# Side-chain changes in a minibinder against a ribonuclease P protein

The site on the ribonuclease P protein component of an Acidobacteriaceae bacterium mixes positive charges, aromatic rings and exposed polar groups. A binder must cover the nonpolar surface while compensating the polar groups for any water it displaces. All structures and outcomes described here come from computation, and none from experiment.

Target: MVPLPPPHAKSRRVLRPPEFRQIYQTGIRMTSRYFTAFCLRESGSDPSRFGYTVPKAVGKAVERNRIRRRMKEAVRSRASSIPNDWAVVFNPRRSALDAPFEELCREVGRIFARCNAS

Starting binder: MSEEELEEIKEVEFREFMGFVEELAKKKGVELTPSLLSKFRQIVRSGVGNLSEEEKEDFRNELYSIIEYFAQ

Folding the sequences together gives this model.
């Protein structure tokens, strides 16, 4: 019996720019206090994949990198709660920079729960 | 606020943000095909509704980031 790979290995691939276009074009917009998420159910059986868009208007490069890292960590903490076959692009707001980390994780969990309920 | 007043505010906001989308797409060289325009209408329709000034700025930043992916 072949063991399953760890959930955080290559099963959490990074989305590429052409994939973001499709997710924005066909995905469902879901809103949180700290971010908007666009969620697309993919045909096929691939593990869920995640992308992050932090535009320059949100802040300076150091601040944008911090927001991106905080979002990635929050998503990692809740990745087991989303079903397979989802592609999700997160558009964080500046408020994600200083959000309590537990609140950021809770909001990600709420988005994933909506995916699970569909 | 009455439902009619909210609907009027939503319609004003809808026109405002659709104008923003169209102007930004033009500046970025993004062609708003019928299907892409329809998607932006859906996004804007879902995002409006008596927004505060902070919420409007957040929404503009969101729309900006989306349009940039179609400019690439």
């Amino acid at each position: 019996m072949v063991p399953l790979p760890p959930p955080h290995a290559k099963s959490r691939r990074v989305l590429r720019p052409p994939e973001f276009r499709q997710i924005y074009q066909t995905g469902i917009r879901m809103t949180s206090r700290y971010f908007t998420a666009f969620c697309l159910r993919e045909s096929g059986s691939d593990p869920s994949r995640f992308g992050y868009t932090v535009p320059k208007a949100v802040g300076k490069a150091v601040e944008r990198n911090r927001i991106r890292r905080r979002m990635k960590e929050a998503v990692r903490s809740r990745a087991s709660s989303i079903p397979n076959d989802w592609a999700v692009v997160f558009n964080p707001r500046r408020s994600a920079l200083d959000a309590p980390f537990e609140e950021l994780c809770r909001e990600v969990g709420r988005i994933f729960a909506r995916c699970n309920a569909s | 606020m009455s439902e009619e007043e909210l609907e009027e505010i939503k319609e004003v906001e809808f026109r405002e943000f659709m104008g923003f989308v169209e102007e930004l797409a033009k500046k970025k060289g993004v062609e708003l095909t019928p299907s892409l325009l329809s998607k932006f209408r859906q996004i804007v329709r879902s995002g409006v509704g008596n927004l505060s000034e902070e919420e409007k700025e957040d929404f503009r930043n969101e729309l900006y980031s989306i349009i940039e992916y179609f400019a690439q």

The 72-residue binder meets the target through its second and third helices. Helix 2 lies against target Gln25, Gly27, Arg29 and Phe38, while helix 3 spans target Arg93, the strand residues around Thr36 and the helix bearing Phe20, Arg21 and Tyr24. Each candidate is made from and compared with the template, the best design up to that point. Changes always refer to binder residues.

## Phe59Asp

Phe59Asp, in helix 3, is predicted to diminish binding. The phenylalanine only grazes target Arg29, and the aspartate grazes Arg29 and Arg93 without forming a salt bridge. Binder Tyr69 also loses its hydrogen bond to target Thr53, and binder Phe70 its packing on target Tyr24. Placing an acid near arginines is apparently not enough.

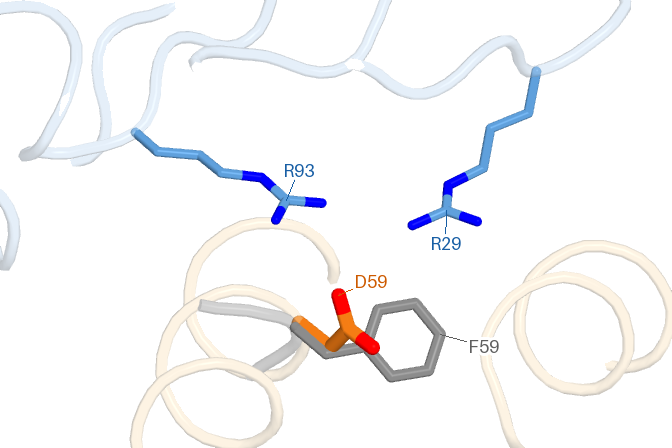
Phe59Asp beside target Arg29 and Arg93, with the old side chain gray, the new one orange and target residues blue. Throughout, dashed lines are the polar contacts of just the one model drawn; the text counts only contacts that most of the models share.

## Glu62Tyr

The Glu62Tyr candidate is expected to be a much weaker binder. From helix 3, the glutamate forms a salt bridge with target Arg29 and both hydrogen-bonds to and packs against target Thr36. With tyrosine, no reliable binding arrangement emerges, plausibly because a bulky neutral ring cannot replace the carboxylate.

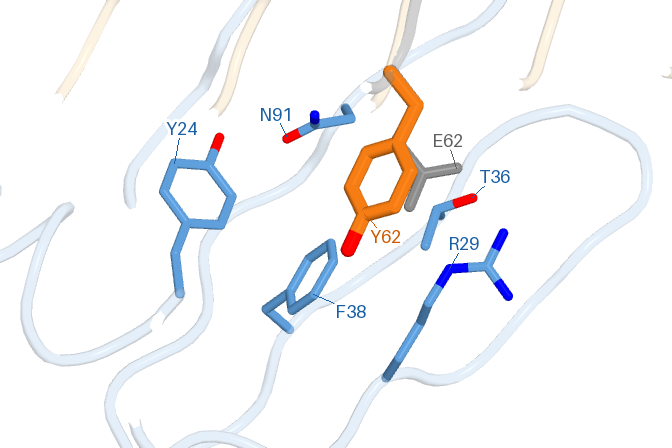
Glu62Tyr overlaid on the template's pose, with target Tyr24, Arg29, Thr36, Phe38 and Asn91.

## Glu62Lys

Glu62Lys is predicted to be highly damaging. The binder's placement again becomes uncertain, and lysine would bring a positive charge toward target Arg29. Together with the tyrosine result, this suggests that the acidic group anchors the interface.

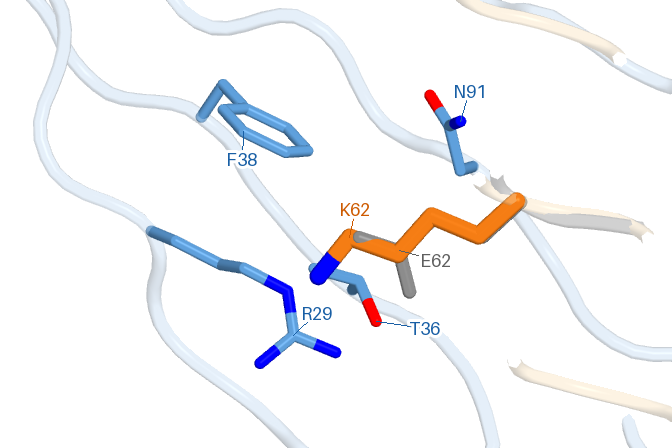
Glu62Lys overlaid on the template's pose, with target Arg29, Thr36, Phe38 and Asn91.

## Tyr69Ile

Tyr69Ile, near the end of helix 3, is predicted to boost binding greatly. The tyrosine packs against target Pro17, Phe20, Tyr24 and Thr53, with a hydrogen bond to Thr53 and a backbone hydrogen bond to Arg21. Isoleucine gives up these bonds and rests on Phe20, Arg21 and Tyr24. A compact, branched hydrocarbon may simply fit this largely nonpolar patch better. This candidate becomes the template.

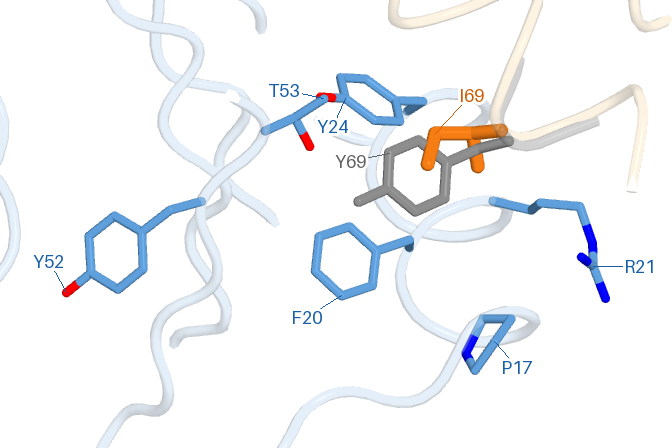
Tyr69Ile among target Pro17, Phe20, Arg21, Tyr24, Tyr52 and Thr53.

## Leu36Val, Phe59Gln and Asn61Tyr

Combining Leu36Val, Phe59Gln and Asn61Tyr gives a far poorer predicted binder. Positions 36 and 59 remain marginal to the interface. In helix 3, Tyr61 trades the asparagine's contact with target Pro55 for packing on Ala57 and Val58 and a hydrogen bond to the Ala57 backbone. Meanwhile, binder Ile66 and Phe70 lose contact with target Phe38 and Tyr24, respectively. Gains at the edge may come at the center's expense, though no single change can be blamed.

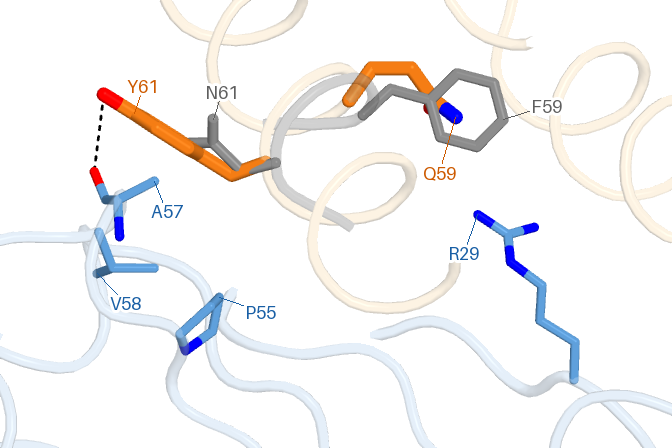
Asn61Tyr and Phe59Gln with target Arg29, Pro55, Ala57 and Val58.

## Leu36Ala

Leu36Ala, in helix 2, is predicted to be harmless, with no clear gain. Both side chains only brush target Gln25. Binder Ser35 loses a hydrogen bond to that residue, while binder Gln72 gains a backbone hydrogen bond to target Arg21. The template keeps its leucine.

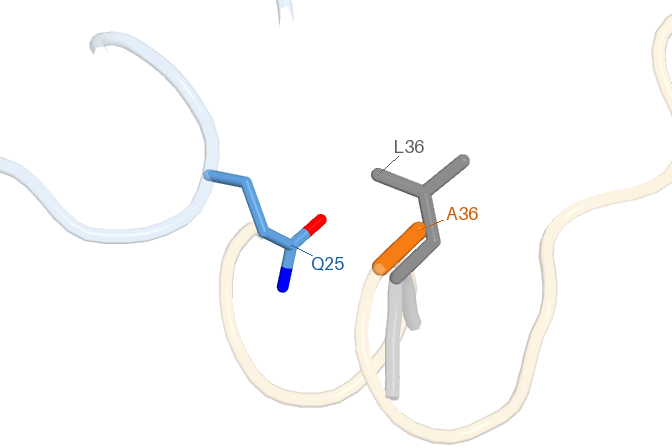
Leu36Ala beside target Gln25.

## Gly47Ala, Asn61Ile and Ile66Tyr

Together, Gly47Ala, Asn61Ile and Ile66Tyr are predicted to be very harmful. Position 47, in helix 2, stays at the fringe of target Arg29, and Ile61 adds target Ala57 to the existing Pro55 contact. Tyr66 packs on target Tyr24 and Phe38, as the isoleucine does. Crowding by the larger ring is possible, but the contacts do not explain the loss.

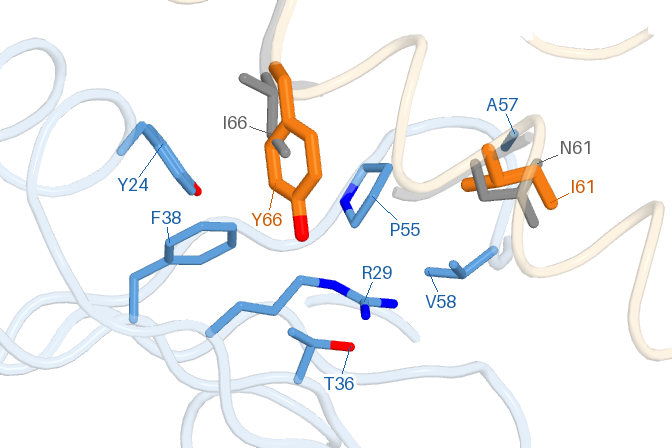
Ile66Tyr and Asn61Ile with target Tyr24, Arg29, Thr36, Phe38, Pro55, Ala57 and Val58.

## Phe70His

With Phe70His, at the end of helix 3, the design is expected to be a weaker binder. Phenylalanine lies against target Arg21 and Tyr24, whereas histidine retains only Arg21. Binder Ile69 picks up target Pro17, and binder Asn61 loses target Pro55. The more polar ring probably suits this surface less well.

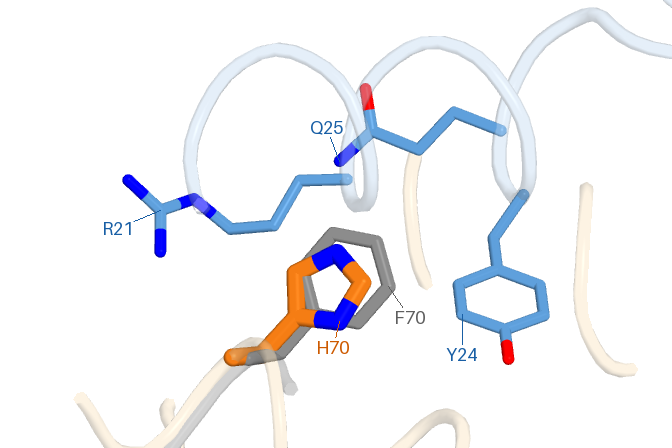
Phe70His with target Arg21, Tyr24 and Gln25.

## Phe17Leu, Gly19Ala and Glu22Lys

The helix 1 changes Phe17Leu, Gly19Ala and Glu22Lys are jointly predicted to be advantageous. None of these positions makes lasting contact with the target, before or after, although binder Phe59 now packs on target Arg29. The effect may act through the binder's fold, since alanine favors a helix more than glycine does, but the individual contributions are unresolved. All three enter the template.

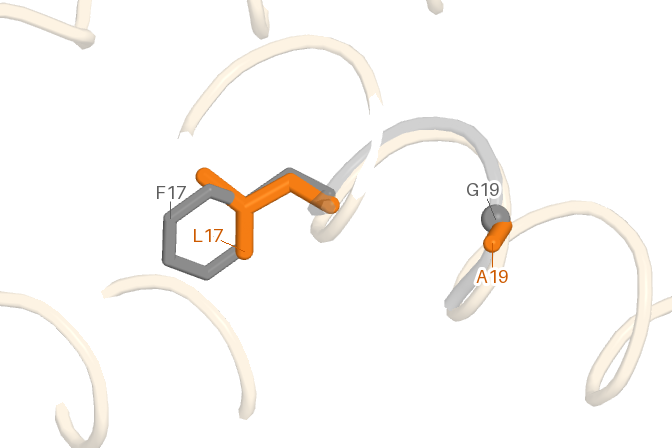
Phe17Leu and Gly19Ala, with no target residue close enough to be drawn.

## Lys39Asp, Glu62Asp and Phe70Trp

A candidate carrying Lys39Asp, Glu62Asp and Phe70Trp is a much poorer predicted binder. In the template, Lys39 of helix 2 packs on target Gln25 and hydrogen-bonds to the Gly27 backbone, Glu62 engages target Arg29, Thr36 and Asn91, and Phe70 covers target Arg21 and Tyr24. The candidate has no dependable placement. Losing the lysine's hydrogen-bond donor, shortening the acid and enlarging the ring could each contribute.

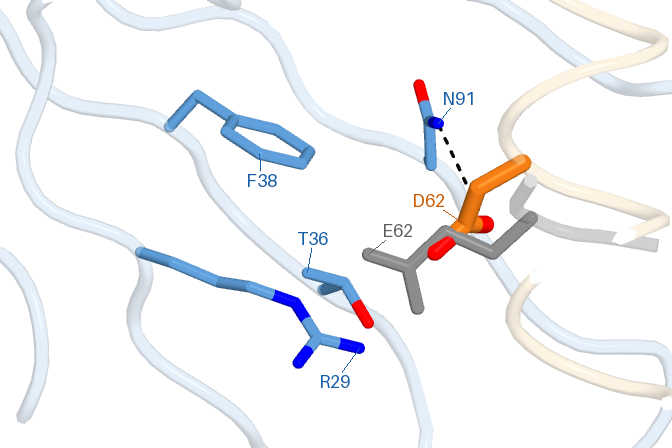
Glu62Asp with target Arg29, Thr36, Phe38 and Asn91.

## Phe70Tyr

Phe70Tyr is predicted to diminish binding sharply. Tyrosine keeps the packing on target Arg21 and adds hydrogen bonds to the Arg21 backbone and to Gln25, but no longer packs on Tyr24. As with histidine, a more polar ring seems to fit poorly, and new hydrogen bonds do not compensate.

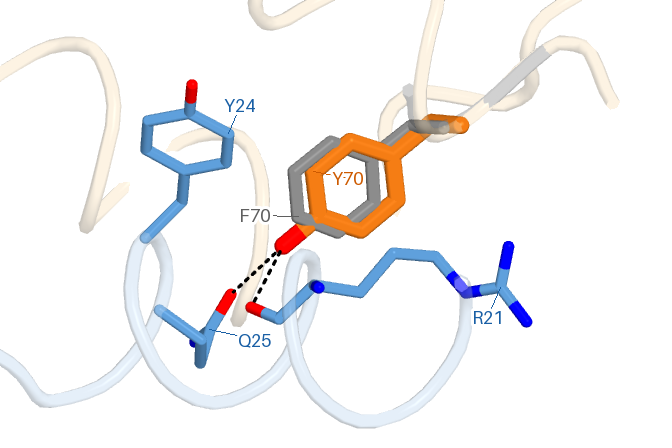
Phe70Tyr with target Arg21, Tyr24 and Gln25.

## Lys39Arg

Lys39Arg yields a better predicted binder. Arginine keeps the lysine's packing on target Gln25 and extends its backbone hydrogen bonding from target Gly27 to Tyr24 and Gln25 as well. The broad guanidinium group is likely well matched to the carbonyls exposed where this target helix ends. Binder Ile69 also gains target Thr53, while binder Ser35 loses a hydrogen bond to target Gln25 and binder Ser65 leaves target Pro55. The change is carried forward.

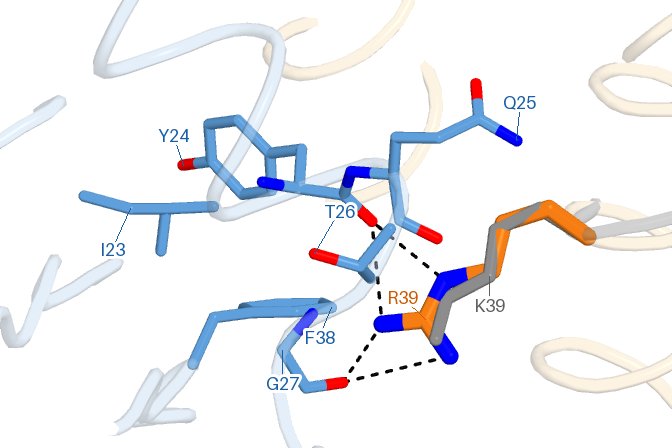
Lys39Arg with target Ile23, Tyr24, Gln25, Thr26, Gly27 and Phe38.

## Glu62Ala, Glu68Ser and Phe70Pro

Glu62Ala, Glu68Ser and Phe70Pro, all in helix 3, are predicted to be severely damaging in combination. They remove the acids paired with target Arg29 and Lys56 and the ring lying on target Arg21, leaving the binding arrangement uncertain. The earlier single changes make Glu62 a likely cause, but proline may also distort the helix end.

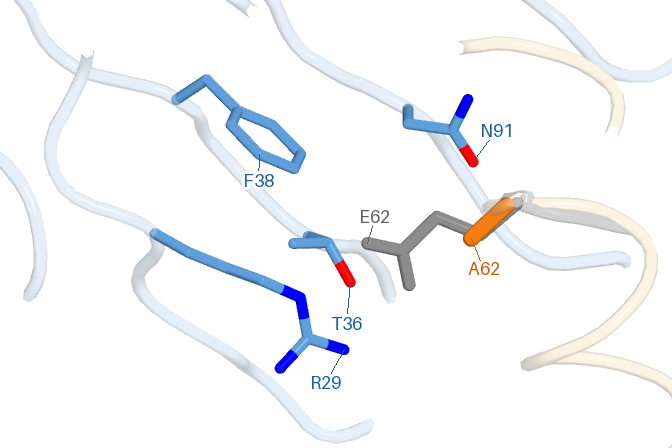
Glu62Ala overlaid on the template's pose, with target Arg29, Thr36, Phe38 and Asn91.

## Arg39His, Glu68Phe and Gln72Leu

With Arg39His, Glu68Phe and Gln72Leu, the candidate is expected to be a far weaker binder. Histidine retains hydrogen bonds to the target backbone at Tyr24 and Gln25 but not at Gly27. Phe68 gives up the salt bridge to target Lys56, and the terminal Leu72 settles on target Pro17, which the glutamine only skims. The shorter reach at position 39 may matter, although it is not tested alone.

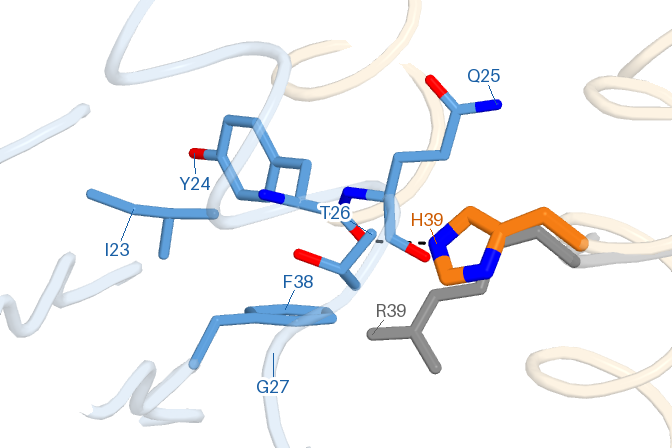
Arg39His with target Ile23, Tyr24, Gln25, Thr26, Gly27 and Phe38.

## Arg41Glu

Arg41Glu, in helix 2, is predicted to be tolerated, leaving binding about the same. Neither residue holds a contact with the target, which probably explains why reversing the charge matters so little. The template is unchanged.

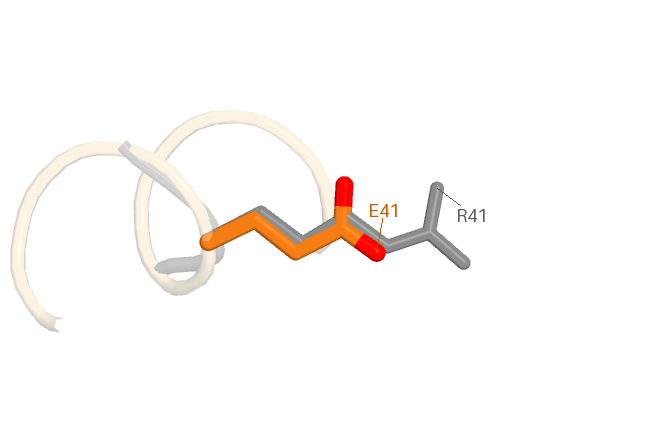
Arg41Glu, with no target residue near enough to be shown.

## Ile43Glu

Ile43Glu, also in helix 2, is predicted to be strongly harmful. Isoleucine packs on target Arg29 and Phe38. Glutamate forms a salt bridge with Arg29 and touches Tyr24 but leaves Phe38, and binder Ile69 loses target Tyr24. The new ion pair apparently cannot repay the cost of putting a charge into this nonpolar cluster.

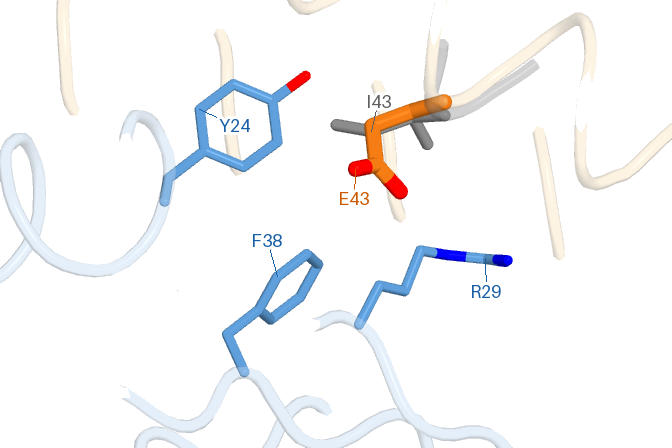
Ile43Glu with target Tyr24, Arg29 and Phe38.

## Ile67Val

Predicted binding is essentially unchanged by Ile67Val. This helix 3 position has no persistent target contact with either residue, and the binder seems to absorb the small loss of bulk. The change is not adopted.

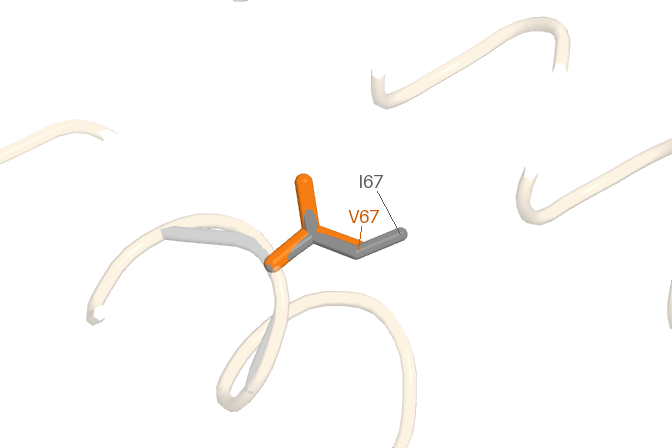
Ile67Val, with no target residue within drawing range.

## Ser35Met

Ser35Met, in helix 2, is predicted to be harmless but no more helpful than serine. The backbone hydrogen bond to target Gln25 gives way to a glancing contact, suggesting that this peripheral bond contributes little. Serine stays in the template.

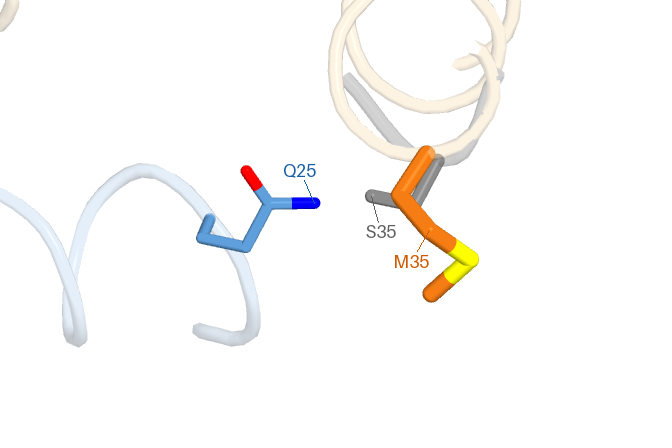
Ser35Met beside target Gln25.

## Glu68Asn

The Glu68Asn candidate is expected to bind about as well as the template. The salt bridge to target Lys56 disappears, while binder Ser46 gains a hydrogen bond to target Arg29. The bridge may be worth little at the interface edge, or the new bond may offset it. Glutamate is retained.

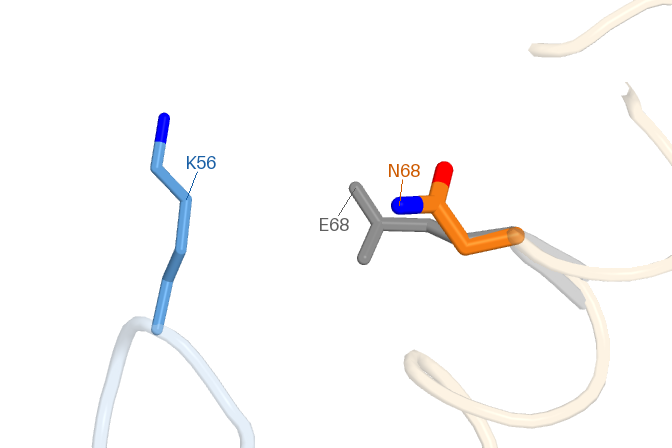
Glu68Asn beside target Lys56.

## The resulting design

The best design overall is the Lys39Arg candidate, which also carries Tyr69Ile, Phe17Leu, Gly19Ala and Glu22Lys. It is expected to be a much stronger binder than the starting design, and its interface is modelled with confidence.

Final binder: MSEEELEEIKEVEFRELMAFVKELAKKKGVELTPSLLSRFRQIVRSGVGNLSEEEKEDFRNELYSIIEIFAQ

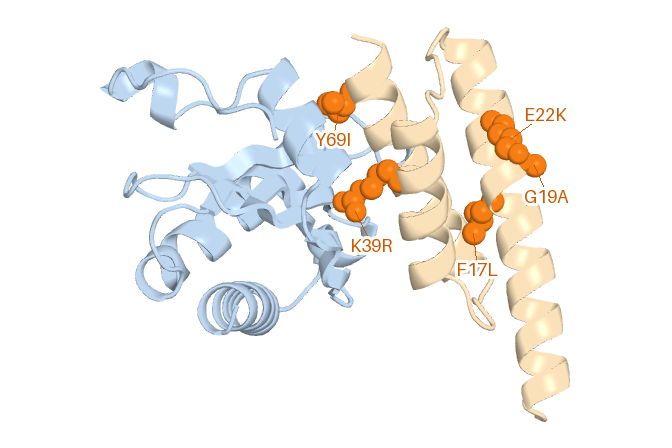
The whole final complex, with the target pale blue, the binder pale orange and side chains that differ from the start as orange spheres.

## What the target asks of a binder

The predictions favor a nonpolar patch flanked by well-placed charges. Binder position 62 calls for glutamate, paired with target Arg29 and hydrogen-bonded to Thr36. At position 39, arginine is preferred to lysine for engaging the target backbone at Tyr24, Gln25 and Gly27.

Among the nonpolar contacts, the predictions favor isoleucine at 69 against target Phe20, Arg21 and Tyr24, isoleucine at 43 against target Phe38, and phenylalanine at 70 against target Arg21. Ile66 also covers target Tyr24 and Phe38, though it is never changed alone. The helix 1 changes are supported only as a set, while positions 35, 36, 41, 67 and 68 each tolerate the single change tested.

The predictions argue against removing the acid at 62, introducing one at 43 or 59, or using a more polar ring at 70. On this target, an added hydrogen bond or salt bridge is not in itself a sign of stronger predicted binding, particularly when it displaces nonpolar packing.